The target is a chemokine interleukin-8-like domain-containing protein from Teleostei.

Target sequence: MEFTLKSPTFLLAAVICLQLYQAQMGESMHIMLRCACPESNKFIPDALANFTIIEKGAHCPSDEIIVTLQKNNQKVCLSPSERQGQHLLNCWQRINKDESRKAACLRRRRPHKK

Starting antibody Fv, with VH and VL each numbered sequentially: VH: EVQLVESGGGLVKPGGSLKLSCAASGFTFSSYFMSWVRQTPEKRLEWVATITNSGKYKYYPDSVKGRFTISRDNAKNSLYLQMSSLRSEDTAMYYCARGWSQSYLYMGMDYWGQGTSVTVSS VL: EIVLTQSPALMAASPGEKVTITCSVSLSSPNMEIFWYQQKSETSPKPWIYGTSNLASGVPVRFSGSGSGTSYSLTISSMEAEDAATYYCQQSTQLPLTFGGGTKLEIK

Co-folded model of the target and the binder:
Amino acid sequence: MEFTLKSPTFLLAAVICLQLYQAQMGESMHIMLRCACPESNKFIPDALANFTIIEKGAHCPSDEIIVTLQKNNQKVCLSPSERQGQHLLNCWQRINKDESRKAACLRRRRPHKK
Amino acid sequence: EVQLVESGGGLVKPGGSLKLSCAASGFTFSSYFMSWVRQTPEKRLEWVATITNSGKYKYYPDSVKGRFTISRDNAKNSLYLQMSSLRSEDTAMYYCARGWSQSYLYMGMDYWGQGTSVTVSS
Amino acid sequence: EIVLTQSPALMAASPGEKVTITCSVSLSSPNMEIFWYQQKSETSPKPWIYGTSNLASGVPVRFSGSGSGTSYSLTISSMEAEDAATYYCQQSTQLPLTFGGGTKLEIK
């Protein structure tokens, strides 16, 4: 019993399907075209309420850190290549990118009665 | 407090040019992304341009790209919009707007000026 | 490009009625946030709601914002005459930044 894998019709169909698949994948990869943080701060002294990590990809060649300030809920871009940003990235990896555990990565200033 | 005052609007013929200005006060101008947003006679709001706090990066929708140039002078607390090759569909009230967030591209606008009117008509 | 469709385009409400204005977005994003603006006749837009659900300074507590995915709303728990205005939603997750077509809210 010969298998149909030698059929020119099956080979042609497989090539066409692969080309259509690749075209669709390429179009999806172009949806996000720009970095969210074209400029960023080396250090943010304000207390942080939250952070978001956007991993590098087709849209932006570097990881991006967007923090939310406690005082006014403003979003501010933090550099991923400086000390403060590196600490956040390392903590994010340490909590296994678990959104529910982000509070463990946020530095807080506690009132101290002394 | 925060003030944004636009100027430079007027009547201009199709194909013409016009430069809008926005004077900012009451905040640290150089720390904010700034935008121009226009409101058409049909009351639709359209984003026109955004410039980063340093002025290094500028963003436009396709409808104005190549015809409009946003710029800023942080020493003078001023924002500008140079418009050229104007079309009838550019007729609108043009607002100077401050970005809600510092240094983040994808944001709303928390202060709007009173606007300056641009009419493009033969 | 993300298209925002507001509904209704025009409505009227009596004092004390609950009002809900809807903003539908054509494409969802994990970090989608909706901003709302109030504009009264012959004035510029004012910030009203930011980050989908946070009231801007000075906004009465009868206003609220909510939503996720492709559907977002602005709600007035009890309509007052001063709430008559046009309301616009805005997405700021992708360029071009885009606005809804507006909902004109009138007092009845």
């Amino acid at each position: 019993m010969e298998f149909t894998l030698k059929s020119p019709t099956f080979l042609l169909a497989a090539v066409i399907c692969l080309q259509l698949y690749q075209a669709q994948m390429g179009e999806s990869m172009h949806i996000m075209l720009r970095c969210a943080c074209p400029e960023s701060n080396k250090f943010i002294p304000d207390a942080l309420a939250n952070f978001t990590i956007i991993e590098k990809g087709a849209h932006c060649p570097s990881d991006e850190i967007i923090v939310t300030l406690q005082k006014n809920n403003q979003k501010v871009c933090l550099s991923p290549s400086e000390r403060q940003g590196q600490h956040l990235l390392n903590c994010w990896q340490r909590i296994n990118k678990d959104e529910s555990r982000k509070a463990a990565c946020l530095r807080r200033r506690r009132p101290h009665k002394k | 407090e925060v003030q944004l005052v636009e100027s430079g609007g007027g009547l201009v013929k199709p194909g013409g040019s016009l430069k809008l200005s926005c004077a900012a006060s009451g905040f640290t101008f150089s720390s904010y992304f700034m935008s121009w947003v226009r409101q058409t006679p049909e009351k639709r709001l359209e984003w026109v341009a955004t410039i980063t706090n340093s002025g290094k990066y500028k963003y436009y929708p396709d409808s104005v790209k190549g015809r409009f140039t946003i710029s800023r002078d942080n020493a003078k607390n001023s924002l500008y919009l140079q418009m050229s090759s104007l079309r009838s569909e550019d007729t609108a009230m043009y607002y100077c707007a401050r970005g809600w967030s510092q240094s983040y591209l994808y944001m709303g606008m928390d202060y709007w000026g009173q606007g300056t009117s641009v009419t493009v008509s033969s | 490009e993300i298209v925002l469709t507001q509904s209704p385009a025009l409505m009227a409400a009596s004092p004390g009625e609950k009002v809900t204005i809807t903003c539908s977005v054509s494409l969802s994003s994990p970090n989608m946030e909706i901003f709302w603006y109030q504009q009264k006749s012959e004035t510029s837009p004012k910030p009203w709601i930011y980050g989908t659900s946070n009231l801007a300074s000075g906004v009465p507590v009868r206003f609220s914002g909510s939503g996720s995915g492709t559907s977002y709303s602005l709600t007035i728990s009890s309509m007052e005459a001063e709430d008559a205005a046009t309301y616009y939603c805005q997405q700021s997750t992708q360029l071009p930044l885009t606005f809804g077509g507006g909902t004109k809210l009138e007092i009845k």

All structures and binding outcomes described here were computed, and none was measured in an assay.

## Round 1: VH positions 99 and 100

VH Gly99Leu + Trp100Lys, both in CDR-H3, increased predicted affinity over the starting design. Position 99 made no persistent target contact as either residue. VH Trp100 had rested against target Gln74 and hydrogen-bonded to it through its backbone. VH Lys100 lay along target Asn73 and Gln74 and formed a main-chain hydrogen bond with the backbone of Lys75.

The binding pose also moved. VH Tyr32 reached target Gln74 and VH Gln102 engaged Asn41 and Val76, while VH Ser101 gave up its contacts with Lys75. The new residues may have let the loop settle better along this target strand, although neither could be credited alone. Both were carried forward in the running best.

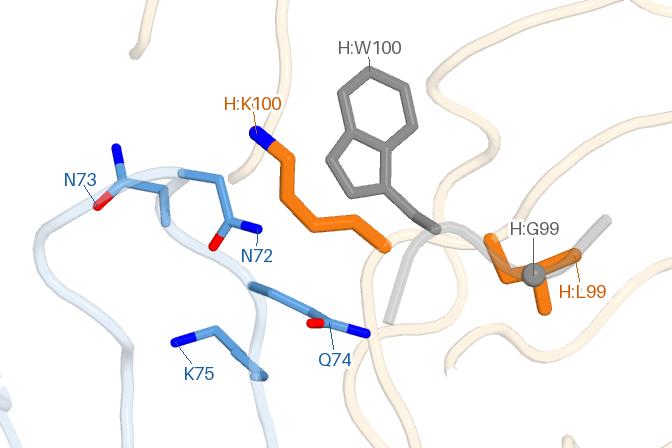
VH Gly99Leu + Trp100Lys near target Asn73, Gln74 and Lys75, with old side chains in gray, new ones in orange and target residues in blue. In every panel, a dashed line is a polar contact in that particular model; the text follows the consensus of the predictions, so the two can differ.

## Round 2: VH positions 101 and 103

VH Ser101Gly + Ser103Ile made a far poorer predicted binder than the running best. CDR-H3 position 101 only grazed target Lys75, before and after. VH Ser103 had touched target Ile66 and hydrogen-bonded to the backbone of Ala36. Isoleucine exchanged that bond for wider contact with Ala36, Cys37, Ile66, Lys75 and Cys77, and VH Lys100 came away from target Gln74. Crowding by isoleucine, loosening of the loop by glycine, or both could have been responsible. The pair was discarded.

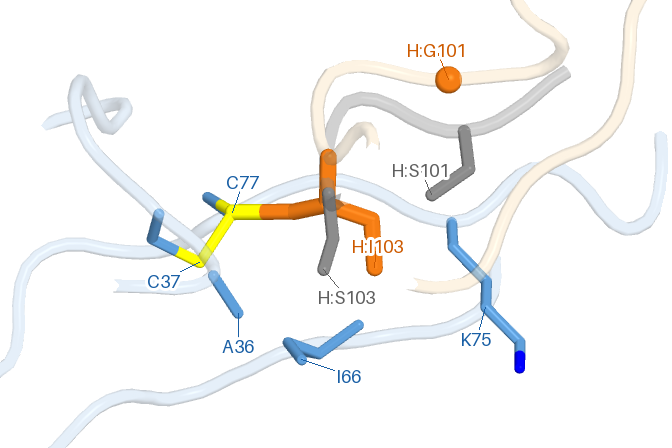
VH Ser101Gly + Ser103Ile with target Ala36, Cys37, Ile66, Lys75 and Cys77.

## Round 3: VH position 104

With VH Tyr104Leu in CDR-H3, predicted binding was stronger. Leucine kept the tyrosine's contacts with target Arg34, Ala36 and Pro38, including the main-chain hydrogen bond to Ala36. Elsewhere, VH Thr52, Gln102 and Ser103 lost hydrogen bonds, so the contacts did not explain the gain. A smaller aliphatic side chain may simply have fitted this target loop more comfortably. The substitution joined the running best.

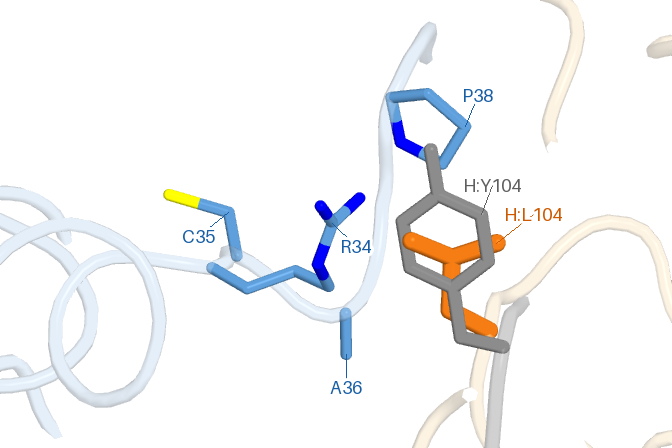
VH Tyr104Leu beside target Arg34, Cys35, Ala36 and Pro38.

## Round 4: VH positions 100 and 104

VH Lys100Ala + Leu104Ile left predicted affinity essentially unchanged. VH Ala100 lost the lysine's contacts with target Asn73 and Gln74 but retained the backbone bond to Lys75, and VH Ile104 reproduced the contacts of leucine. VH Thr52 and Gln102 regained hydrogen bonds to target Glu39 and Asn41. The lysine side chain therefore appeared dispensable, though opposing effects could have cancelled. Neither substitution was kept.

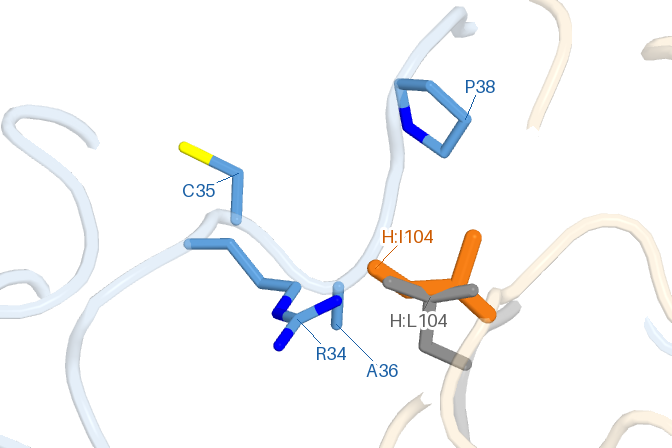
VH Leu104Ile beside target Arg34, Cys35, Ala36 and Pro38.

## Round 5: VH position 54

Predicted affinity decreased with VH Ser54Glu in CDR-H2. Serine had hydrogen-bonded to target Glu39, whereas glutamate placed a negative charge beside that residue's carboxylate. Replacing a hydrogen-bond donor with a repelling charge was the likely cause, although VH Lys100 also lost its backbone bond to target Lys75. Serine was retained.

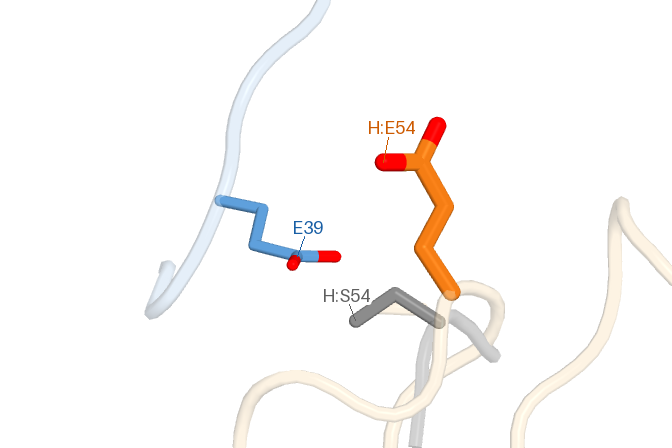
VH Ser54Glu next to target Glu39.

## Round 6: VL position 52

VL Thr52Ala, in CDR-L2, was about equal to the running best by the score. Neither residue made lasting contact with the target, so removing the hydroxyl and a methyl group presumably cost the interface nothing. The substitution was not adopted.

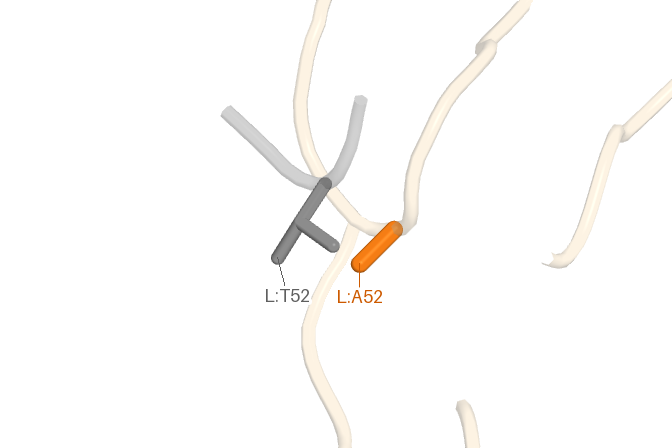
VL Thr52Ala, with no target residue near enough to be drawn.

## Round 7: VH position 103

VH Ser103Asn gave weaker predicted binding. Asparagine preserved the serine's contact with target Ile66 and added a hydrogen bond to the backbone of Lys75. VH Ser101 also bonded to that backbone, while VH Lys100 lost both its own bond there and its contact with target Gln74. The larger polar side chain may have drawn CDR-H3 into a less favorable arrangement along the strand, and it was not kept.

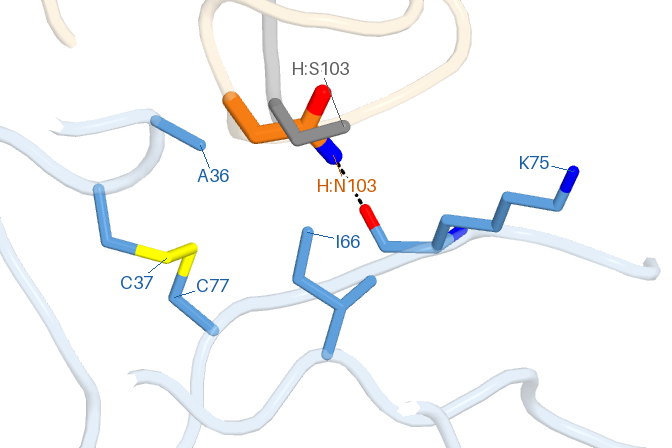
VH Ser103Asn among target Ala36, Cys37, Ile66, Lys75 and Cys77.

## Round 8: VH position 104

VH Leu104Pro was far inferior to the running best by the score. Proline still touched target Pro38 and made a backbone hydrogen bond to Arg34, but the main-chain bond and close contact with Ala36 disappeared. VH Thr52, Lys100 and Ser103 also lost contacts with target Pro38, Lys75 and Ile66, respectively, despite new hydrogen bonds elsewhere.

Tyrosine, leucine and isoleucine had all supported the Ala36 bond. Proline lacks an amide hydrogen and restricts backbone geometry, which probably prevented this pairing. Leucine stayed.

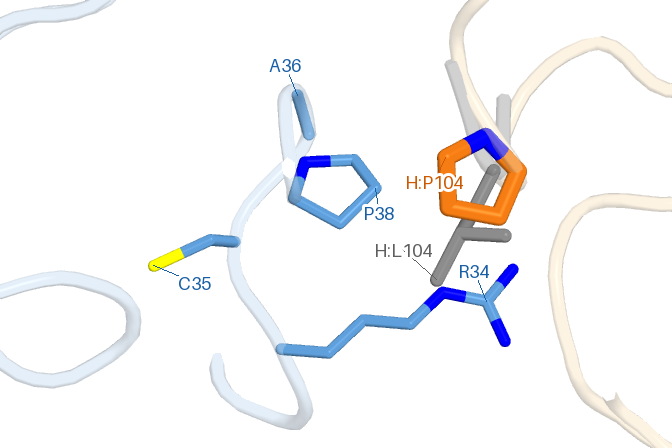
VH Leu104Pro near target Arg34, Cys35, Ala36 and Pro38, with the old binder superimposed on the new pose.

## Round 9: VH position 103

After VH Ser103Val, predicted binding was much the same. Valine extended the serine's contact with target Ile66 to include Ala36 and Lys75. VH Thr52 gained a hydrogen bond to target Glu39, while VH Lys100 lost its bond to Lys75. Taken with the asparagine and isoleucine designs, this suggested a site with room for a small side chain and no reward for added bulk. The running best was unchanged.

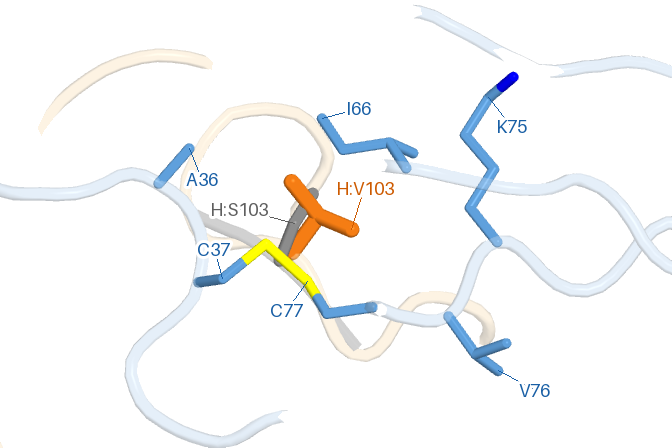
VH Ser103Val among target Ala36, Cys37, Ile66, Lys75, Val76 and Cys77.

## Round 10: VH position 52

VH Thr52Tyr in CDR-H2 sharply decreased predicted affinity. Threonine had sat against target Pro38. Tyrosine touched both Pro38 and Glu39, but VH Phe33 in CDR-H1 lost its contact with Pro38. The bulky ring probably crowded a neighbor that already fitted against the proline. Threonine was retained.

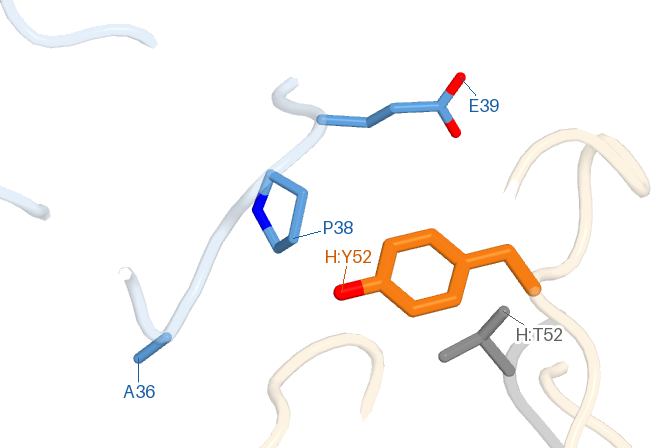
VH Thr52Tyr beside target Ala36, Pro38 and Glu39.

## Round 11: VH position 105

VH Leu105Tyr in CDR-H3 was neither a better nor a poorer predicted binder. Leucine had contacted target Ala36. Tyrosine also reached Arg34 and Ile54 and hydrogen-bonded to the Arg34 backbone. The Fv adjusted its position, and VH Thr52, Ser101 and Gln102 gained contacts. These additions brought no net benefit, perhaps because accommodating the ring carried a cost, and leucine was kept.

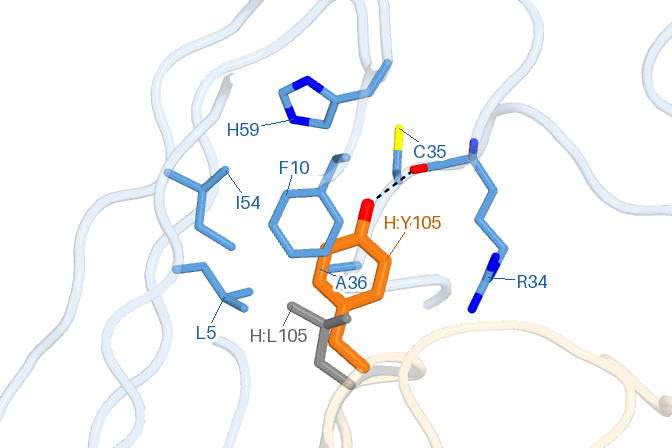
VH Leu105Tyr with target Arg34, Ala36 and Ile54 among the residues drawn, and the old binder superimposed on the new pose.

## Round 12: VH position 101

Predicted binding was weaker with VH Ser101Gly alone. Both residues only brushed target Lys75, yet VH Lys100 lost its backbone bond to Lys75 and VH Ser103 parted from target Ile66. Serine thus seemed to help hold the loop's shape, which the more flexible glycine relaxed. The larger loss in round 2 suggested that VH Ile103 had added a penalty, although that design had a different background. Glycine was not adopted.

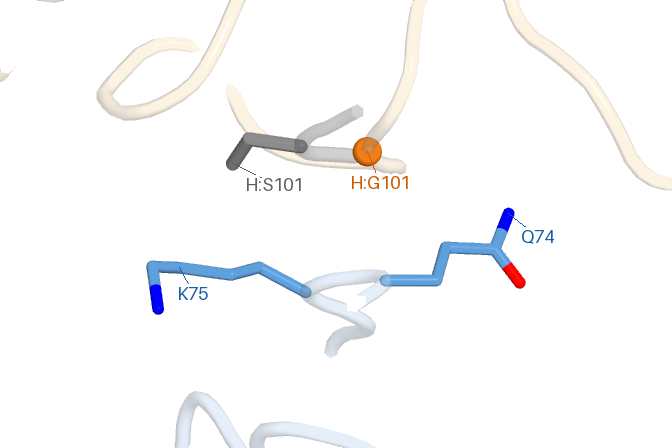
VH Ser101Gly near target Gln74 and Lys75.

## Round 13: VH position 102

VH Gln102Asn in CDR-H3 produced a better predicted binder. Like glutamine, asparagine paired with the backbone of target Lys75 and lay against Val76. The differences arose elsewhere: VH Leu105 reached target Ile66 and VH Thr52 hydrogen-bonded to Glu39, while VH Lys100 left Gln74. Shortening the side chain by one methylene may have seated the loop more closely on the hydrophobic surface. This design became the running best.

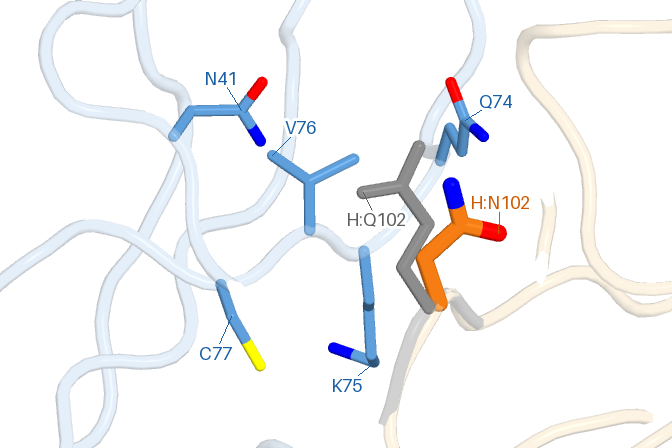
VH Gln102Asn with target Asn41, Gln74, Lys75, Val76 and Cys77.

## Round 14: VH positions 54 and 59

VH Ser54Ala + Tyr59Phe, both in CDR-H2, made predicted binding far weaker. VH Ala54 could not supply the serine's hydrogen bond and scarcely reached target Glu39. VH position 59 remained peripheral, skimming target Pro38 as tyrosine and Arg34 as phenylalanine. VH Ser31, Tyr32 and Lys100 lost hydrogen bonds to target Gln74, Asn72 and Lys75, although VH Ser101 and Ser103 gained bonds to the target backbone. Loss of the serine hydroxyl was a plausible cause, consistent with round 5, but the two substitutions were not separated. Both were discarded.

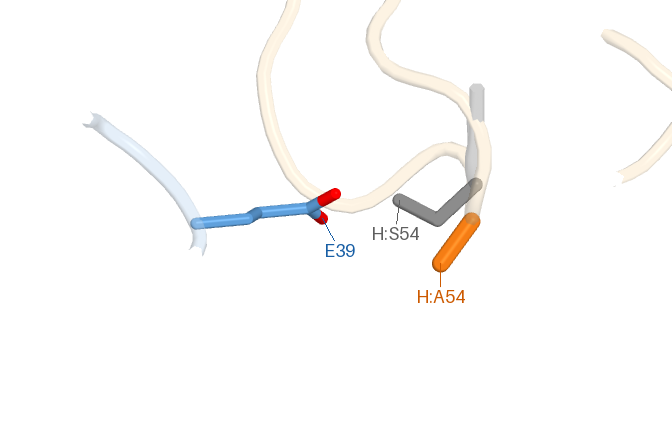
VH Ser54Ala next to target Glu39.

## What the predictions favor

The best design overall carried VH Gly99Leu + Trp100Lys + Gln102Asn + Tyr104Leu. It was a far better predicted binder than the starting Fv, and its interface was modelled with confidence.

Final sequence: VH: EVQLVESGGGLVKPGGSLKLSCAASGFTFSSYFMSWVRQTPEKRLEWVATITNSGKYKYYPDSVKGRFTISRDNAKNSLYLQMSSLRSEDTAMYYCARLKSNSLLYMGMDYWGQGTSVTVSS VL: EIVLTQSPALMAASPGEKVTITCSVSLSSPNMEIFWYQQKSETSPKPWIYGTSNLASGVPVRFSGSGSGTSYSLTISSMEAEDAATYYCQQSTQLPLTFGGGTKLEIK

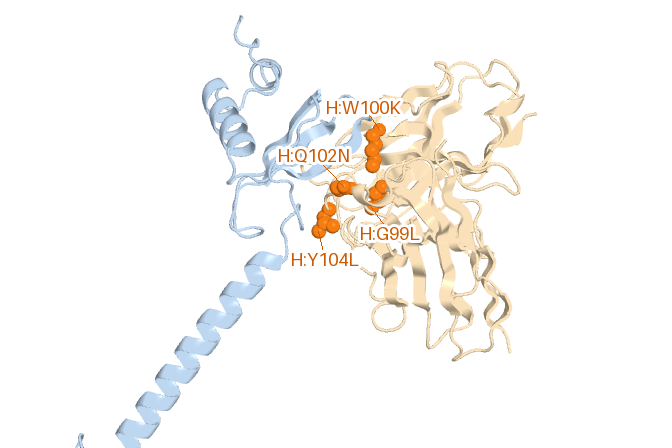
The final complex, with the target in pale blue, the binder in pale orange and the side chains that differ from the start as orange spheres.

VH carried the interface, and the predictions favored a CDR-H3 that paired its backbone with the target at two sites: Lys75 through VH positions 100 and 102, and Ala36 through VH position 104. Asparagine was preferred to glutamine at 102, and leucine to tyrosine at 104, where isoleucine also appeared acceptable. VH Leu99 and Lys100 were favored as a pair, with no evident need for the lysine's charge. Around target Ile66, a small serine or valine suited VH position 103, while VH Leu105 and Tyr106 provided hydrophobic cover.

At target Pro38 and Glu39, the predictions favored small hydroxyl-bearing residues at VH positions 52 and 54, flanked by the aromatic VH Phe33 and Tyr57. VH Ser31 and Tyr32 added hydrogen bonds to target Gln74 and Asn72. The features to avoid were a negative charge or a missing donor beside target Glu39, a bulky ring at VH 52, glycine at VH 101, asparagine and probably isoleucine at VH 103, and proline at VH 104.